The surface covered by the binder in this work comprised part of a helix, a short exposed strand and the loop running to the end of the target chain, with a mixture of aromatic, polar and charged side chains. The target was the protein of "predicted gene, 49392" from Euteleostomi, possibly a single domain of it, and the binder was a 118-residue nanobody.

Target sequence: MMSAAPSPDPSLDNEWKEWKTTFAKAYSLDEERHRRLMWEENKKKIEAHNADYERGKTSFYMGLNQFSDLVDET

Starting nanobody: EVQLVESGGGLVQPGGSLTLSCAASGSISSYRTLAWYRQAPGKKRELVAGIISRVYLAYADSVKGRFTISRDNAKNSVYLQMNSLRAEDTAVYYCAVKLRSYDDDLHWGQGTLVTVSS

A model of the two together, with the target as the first chain:
Amino acid sequence: MMSAAPSPDPSLDNEWKEWKTTFAKAYSLDEERHRRLMWEENKKKIEAHNADYERGKTSFYMGLNQFSDLVDET
Amino acid sequence: EVQLVESGGGLVQPGGSLTLSCAASGSISSYRTLAWYRQAPGKKRELVAGIISRVYLAYADSVKGRFTISRDNAKNSVYLQMNSLRAEDTAVYYCAVKLRSYDDDLHWGQGTLVTVSS
């Protein structure tokens, strides 16, 4: 199990395809796995923030952009 | 030292459009946050739109669907496209950046006035 890598959530496949089309993304086969996993992580963070927005805890909502397949810098 | 210069403000009728520009002295590709804020007379400065941690877009609810933030790294510039303008959008608009995620401080431009009146 130490060598197991996270895998994409199949329920997000349609959204991923739509996002790629929207931002004209083209990846090599090797690159796409990494980009998809980063995209999923950023989407989860967006959803968590937007839940706080819906509860009135923040004054703005968040969304994906053309860079949402990159690592969130810390 | 970061210097930011806003331009593109002016007088516009309700329903009109404007594009604001912000030229930065430093490389915007390295900045953690790029944002537009606005301040109307007697009100607090508020976030309008932002590119946060590079990978997130943020918008105030009041501008949802009408304003779009963008960046052009080659021109070292940040833009705010404002469509369907309303009188309540009248404010001084400020470009702001955060250099690193651990900085507490935003660096501000001088502002550009947008007046929306019939």

All structures were models, and all effects on binding were predicted from those models rather than measured. Residues were numbered sequentially along each chain, not by an antibody scheme. Every substitution was made in the nanobody, and each trial was compared with the best design up to that point, called the template. The initial template, the starting nanobody, could not be placed on the target with confidence.

Trial 1 examined threonine in place of Arg54, proline in place of Val55 and valine in place of Leu57, all in CDR2, the second of the nanobody's antigen-binding loops. Predicted binding was diminished. Neither design had a reliable position on the target, so there were no contacts to explain the difference, and the template was kept.

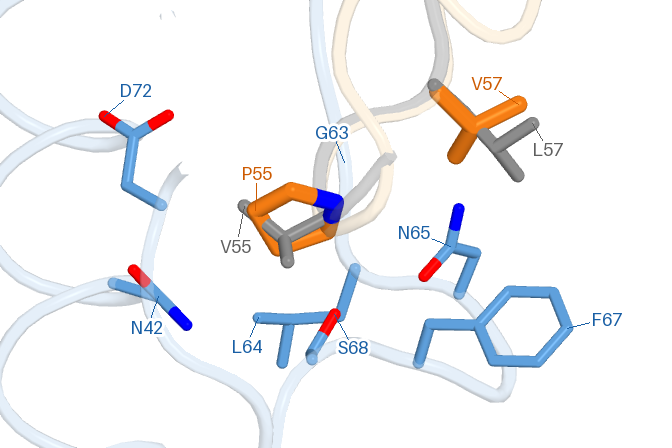
Proline in place of Val55 and valine in place of Leu57, with old side chains gray, new ones orange and target residues, including Asn42, Asn65 and Phe67, blue. In every panel, a dashed line is a polar contact in that particular model; a bond that most other predictions lack is treated as absent in the text.

For trial 2, arginine in place of Ser53, the model indicated improved binding. The nanobody now took a definite position, with Arg53 forming a salt bridge to target Asp72 and resting against target Thr74. A long, positively charged side chain plausibly suited this acidic end of the target. The variant became the template.

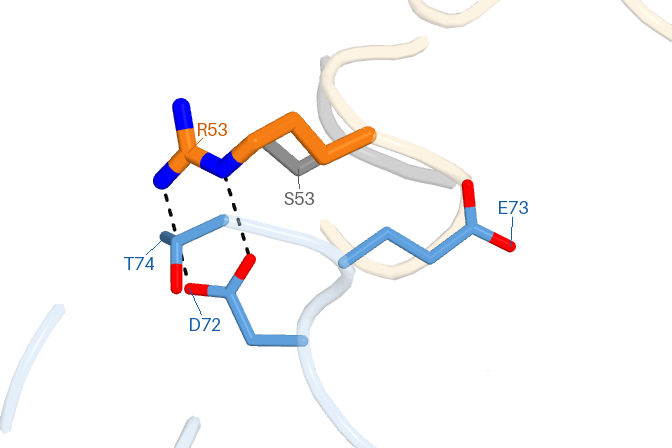
Arginine in place of Ser53, with target Asp72, Glu73 and Thr74.

Introduced in trial 3, arginine in place of Ala58 was a large setback for predicted binding. The alanine had lain against target Phe60, and with arginine the complex was no longer well defined. The longer side chain may have been hard to accommodate in this particular template, although the contacts did not show why.

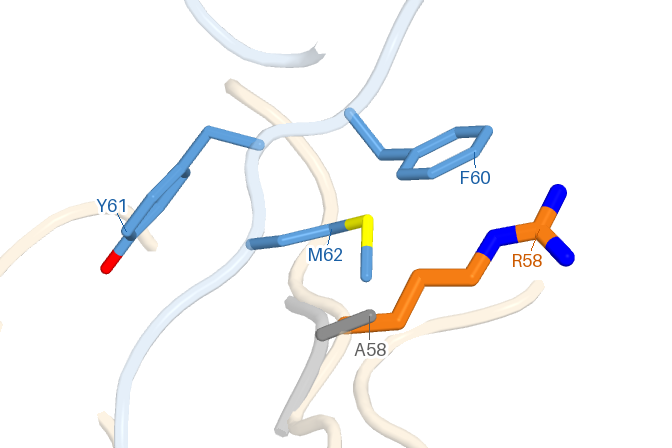
Arginine in place of Ala58, beside target Phe60, Tyr61 and Met62.

Trial 4 tested tryptophan in place of Val55, and computed binding was greatly diminished. The valine had nestled among target Asn42, Phe67, Leu70 and Asp72, its backbone hydrogen bonded to target Ser68. The variant had no dependable placement, suggesting that an indole ring was too large for this partly hydrophobic niche.

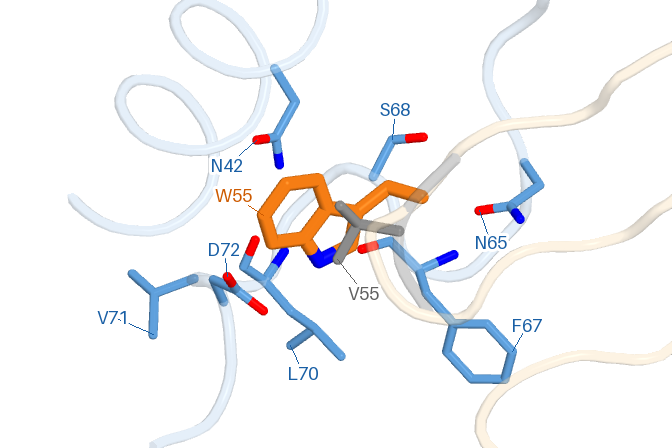
Tryptophan in place of Val55, among target Asn42, Phe67, Leu70 and Asp72.

For tryptophan in place of Tyr56, trial 5, the model gave severely impaired binding. The tyrosine had hydrogen bonded to target Asn42 and Asp72 while packing against both and against target Lys45, Ile46 and Met62. With tryptophan the binding arrangement became uncertain. Aromatic character alone was apparently insufficient, given the different shape and missing hydroxyl.

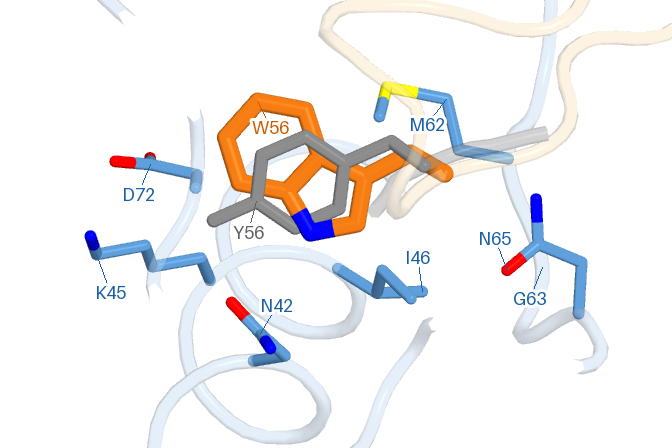
Tryptophan in place of Tyr56, with target Asn42, Ile46, Met62 and Asp72.

In trial 6, glutamine in place of Val55 was a major setback for modelled binding. The valine's fit against target Phe67 and Leu70 gave way to a poorly defined complex. A longer, flexible amide was probably an inadequate replacement for a compact nonpolar group.

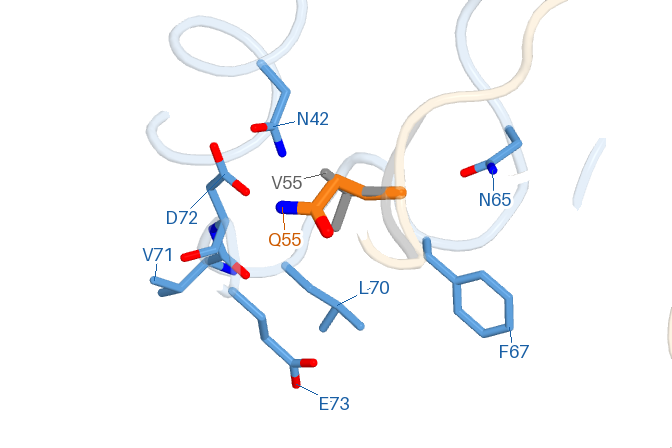
Glutamine in place of Val55, near target Asn42, Phe67 and Leu70.

Tyrosine in place of Ile52 was examined in trial 7, and predicted binding was diminished. The isoleucine had only grazed target Phe60, and the tyrosine found no consistent partner. Elsewhere, binder Arg54 came against target Glu73 and binder Arg71 against target Phe67. These changes did not readily explain the loss.

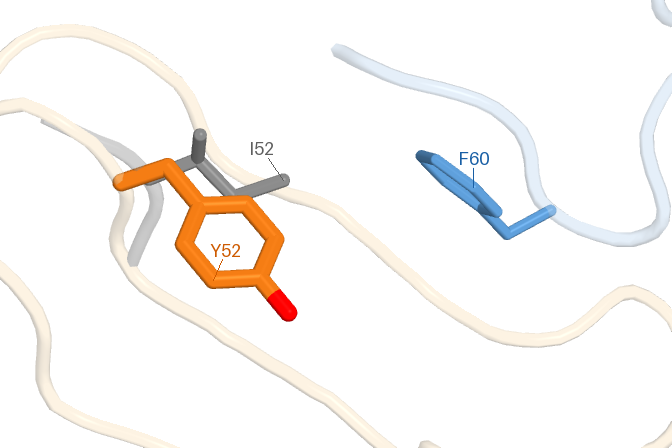
Tyrosine in place of Ile52, with target Phe60.

The model output for trial 8, alanine in place of Tyr56, was greatly impaired binding. Alanine removed both the ring that had met target Ile46 and Met62 and the hydroxyl available to target Asn42 and Asp72. The nanobody could no longer be placed reliably, as expected if the tyrosine served as an anchor.

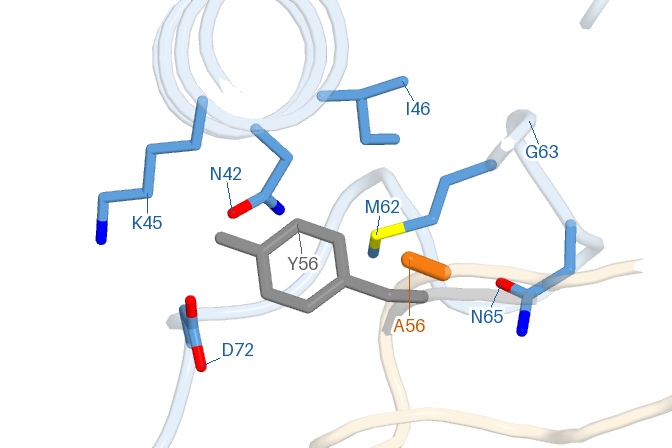
Alanine in place of Tyr56, with target Asn42, Lys45, Ile46, Met62 and Asp72.

Introduced in trial 9, serine in place of Tyr56 was a large setback for computed binding. No convincing complex emerged. Serine offered a hydroxyl, but presumably too close to the backbone to reach the tyrosine's partners, and it could not replace the ring's packing. The template still carried Arg53 as its only substitution.

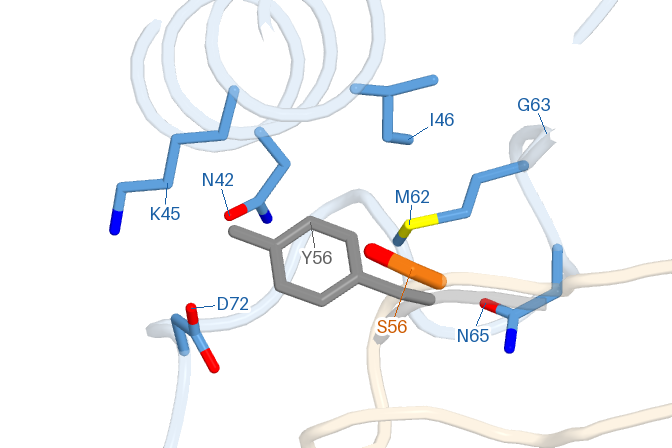
Serine in place of Tyr56, near target Asn42, Ile46, Met62 and Asp72.

Trial 10 examined asparagine in place of Leu57, and predicted binding was greatly enhanced. The leucine had made a backbone-to-backbone hydrogen bond with target Gly63 and had leaned on target Asn65. Asparagine kept both interactions and added a hydrogen bond to Asn65, while binder Arg71 gained contact with target Phe67. An amide, able to donate and accept hydrogen bonds, was likely a better partner for the target's amide than a hydrocarbon of similar size. This variant became the template.

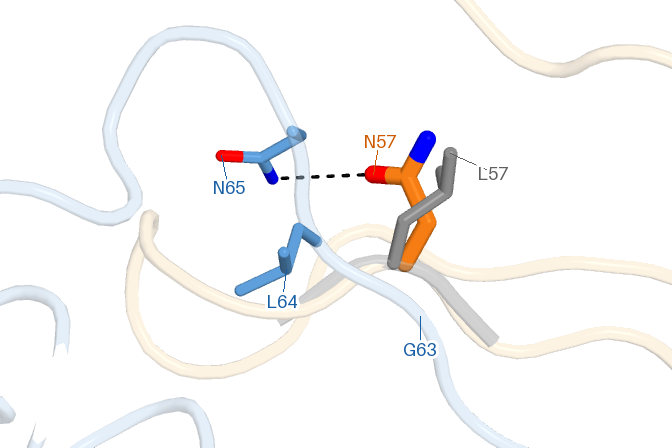
Asparagine in place of Leu57, alongside target Gly63, Leu64 and Asn65.

Trial 11 combined serine in place of Ile51, threonine in place of Tyr56 and glutamine in place of Ala58, for which the model gave strongly impaired binding. Position 51 still brushed target Asn65, and position 58 still met target Phe60. Thr56 retained contact with target Ile46 and Met62 but lost the tyrosine's hydrogen bonds and other packing. Binder Arg53 left target Thr74, while binder Lys64 gained contact with target Tyr53 and a salt bridge to target Glu54. Loss of the tyrosine seemed the likeliest cause, though this trial did not isolate it.

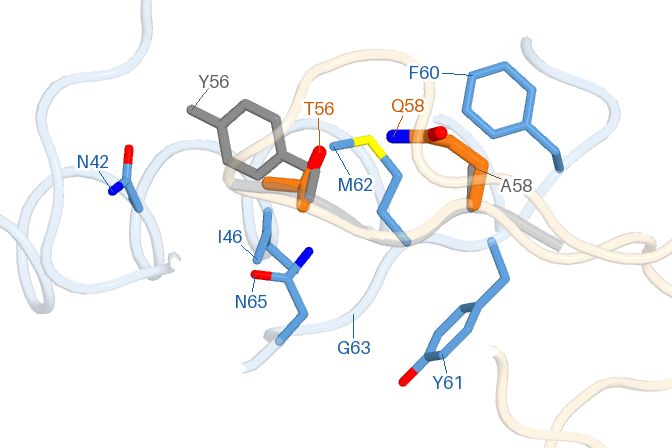
Threonine in place of Tyr56 and glutamine in place of Ala58, with target Asn42, Ile46, Phe60 and Met62.

In trial 12, histidine in place of Val55 was a severe setback for predicted binding. In this template the valine touched target Asn42, Phe67, Ser68, Leu70 and Asp72, whereas the histidine variant had no settled position. A larger, polar ring probably fitted the niche poorly, in keeping with the tryptophan and glutamine results.

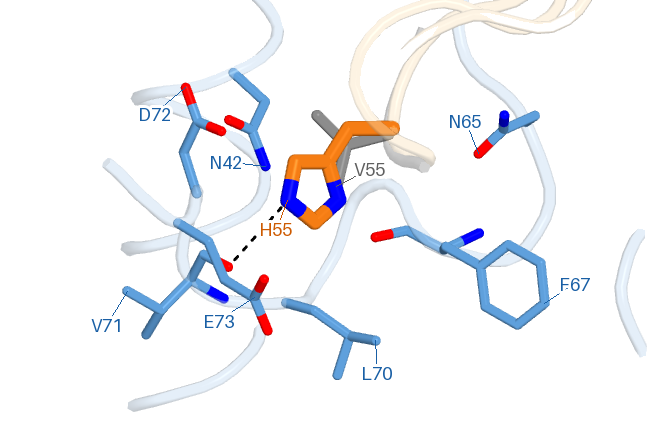
Histidine in place of Val55, among target Asn42, Phe67, Leu70 and Asp72.

Trial 13 tested histidine in place of Arg54, leucine in place of Tyr59 and leucine in place of Ser101. Computed binding was diminished. His54 kept the backbone hydrogen bond to target Asn65, and Leu59 kept both the backbone pairing and the packing with target Tyr61. In CDR3, Leu101 reached target Thr74, where the serine had made no lasting contact. The contacts did not account for the decline, and no single substitution could be blamed from this trial.

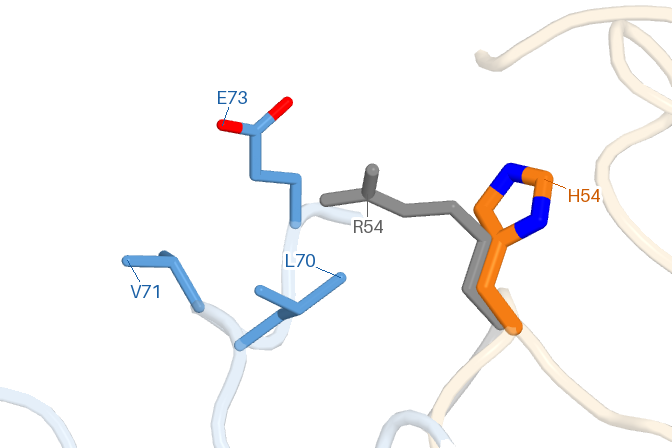
Histidine in place of Arg54, with target Leu70, Val71 and Glu73.

For proline in place of Val55, trial 14, the model indicated greatly impaired binding. Proline preserved the backbone hydrogen bond to target Ser68 and stayed against target Asn42 and Asp72, but no longer packed with Phe67, Ser68 or Leu70. Binder Arg54 picked up contact with target Glu73. Compactness alone was apparently not enough, and the valine's reach to the hydrophobic residues seemed to matter.

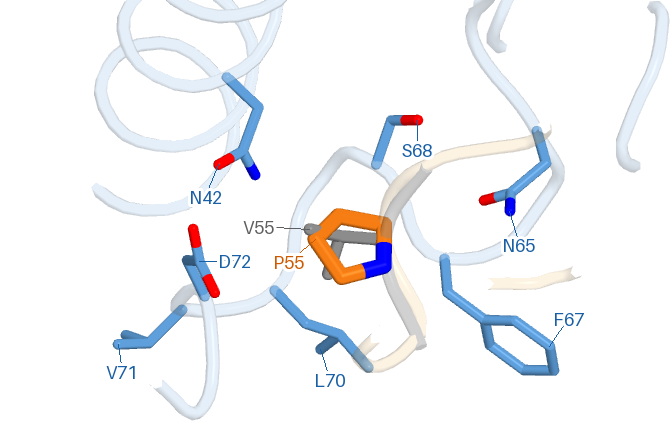
Proline in place of Val55, with target Asn42, Phe67, Ser68, Leu70 and Asp72.

Introduced together in trial 15, serine in place of Arg53, threonine in place of Asn57 and threonine in place of Ser101 were a large setback for modelled binding. Ser53 made a hydrogen bond to target Asp72 instead of a salt bridge and lost the arginine's packing along target Asp72, Glu73 and Thr74. Thr57 kept the hydrogen bonds to target Gly63 and Asn65 but ceased to pack against the latter. Position 101 remained without a steady partner. Either CDR2 substitution, or both, could have been responsible.

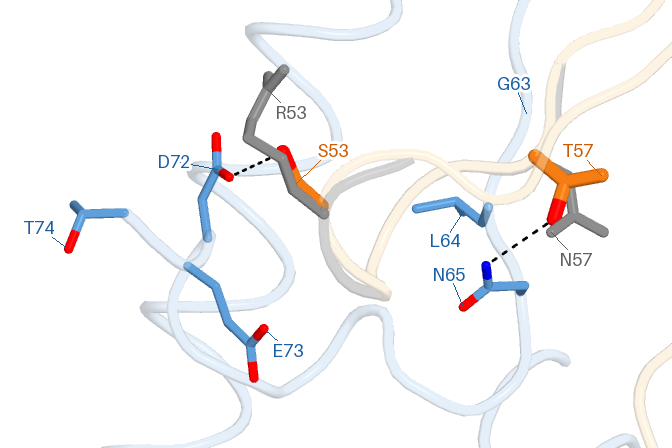
Serine in place of Arg53 and threonine in place of Asn57, with target Gly63, Asn65, Asp72 and Thr74.

Valine in place of Tyr59 was examined in trial 16, and predicted binding was diminished. The backbone hydrogen bond with target Tyr61 survived, but packing against that residue disappeared, probably because valine offered less surface than a ring. A new hydrogen bond from binder Arg32, in CDR1, to the backbone of target Glu73 did not appear to compensate.

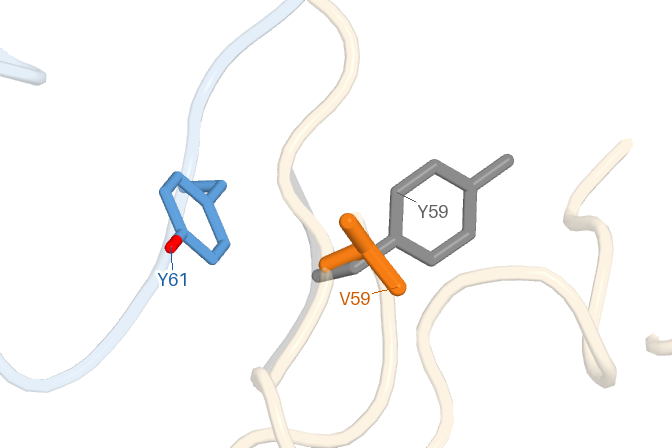
Valine in place of Tyr59, beside target Tyr61.

The model output for trial 17, tyrosine in place of Ile51, was essentially unaltered binding. The ring lay against target Asn65, which the isoleucine had scarcely reached, and binder Tyr56 gained a backbone hydrogen bond to the same residue. The added contacts brought no evident benefit, and the substitution was not carried forward.

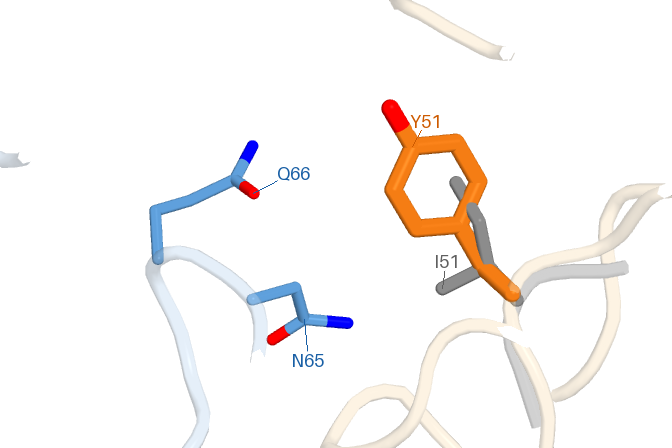
Tyrosine in place of Ile51, near target Asn65 and Gln66.

In trial 18, leucine in place of Tyr59, this time alone, was a setback for computed binding. Like valine, it kept the backbone pairing with target Tyr61 and lost the packing. Leucine had managed that packing in trial 13, which also fared worse, so an aliphatic group seemed an unreliable substitute for the aromatic ring.

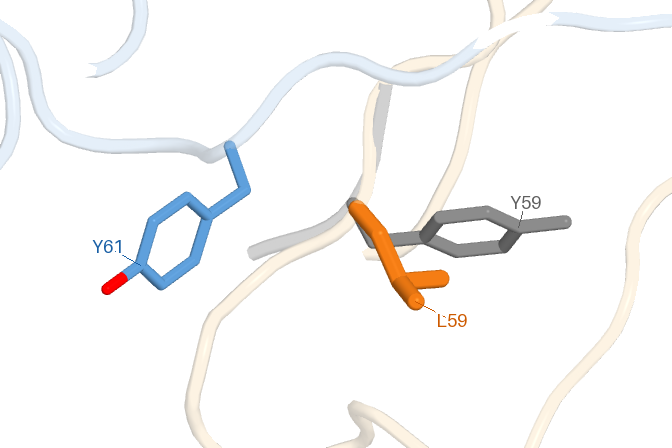
Leucine in place of Tyr59, with target Tyr61.

Trial 19 examined tyrosine in place of Arg54, arginine in place of Ala58 and proline in place of Arg100. Predicted binding was enhanced, and all three were retained. Tyr54 kept the backbone hydrogen bond to target Asn65 and added contact with target Phe67, a plausible pairing of aromatic side chains. Arg58 lay against target Phe60 as the alanine had, and position 100 in CDR3 had no consistent target contact before or after.

Elsewhere, binder Arg32 gained a hydrogen bond to the backbone of target Glu73, and binder Lys64 met target Tyr53. On the other hand, binder Val55 lost touch with target Asn42, and binder Arg53 came close to the like charge of target Lys45. The gain could not be assigned to any one substitution. Arg58 had been strongly unfavorable in trial 3, so its effect apparently depended on the surrounding sequence.

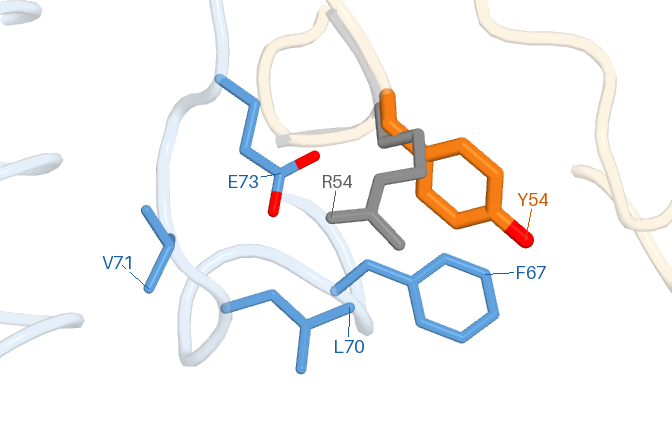
Tyrosine in place of Arg54, with target Phe67, Leu70, Val71 and Glu73.

The design from trial 19 was the best overall. It carried the new residues Arg53, Tyr54, Asn57, Arg58 and Pro100, had a confidently modelled interface and was predicted to bind far better than the starting nanobody.

Final sequence: EVQLVESGGGLVQPGGSLTLSCAASGSISSYRTLAWYRQAPGKKRELVAGIIRYVYNRYADSVKGRFTISRDNAKNSVYLQMNSLRAEDTAVYYCAVKLPSYDDDLHWGQGTLVTVSS

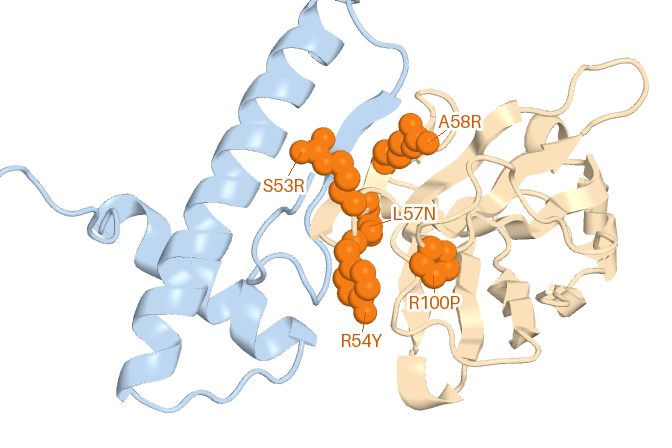
The whole final complex, with the target pale blue, the binder pale orange and side chains that differ from the start as orange spheres.

Taken together, the predictions favored a binder whose CDR2 ran along the target strand, pairing the backbones of binder positions 57 and 59 with target Gly63 and Tyr61. They favored arginine at 53 for target Asp72, valine at 55 for the niche at target Phe67 and Leu70, tyrosine at 56 for both packing and hydrogen bonds, and asparagine at 57 for target Asn65. Tyrosine was also preferred at 59, although its packing on target Tyr61 was not evident in the final model. Binder Tyr54, Arg58 and Pro100 were supported only as a set. Around this core, binder Arg32 held the backbone of target Glu73, and in the framework Asp61 met target Tyr53, Lys64 bridged to target Glu54 and Arg71 met target Gln66 and Phe67, though none of these was tested by substitution.

The predictions argued against bulky or polar residues or proline at binder position 55, tryptophan or small side chains at 56, valine or leucine at 59, and tyrosine at 52. They did not reward extra contacts as such, and generally favored keeping the close fit of binder Val55 and Tyr56 while matching charge and hydrogen bonding on either side.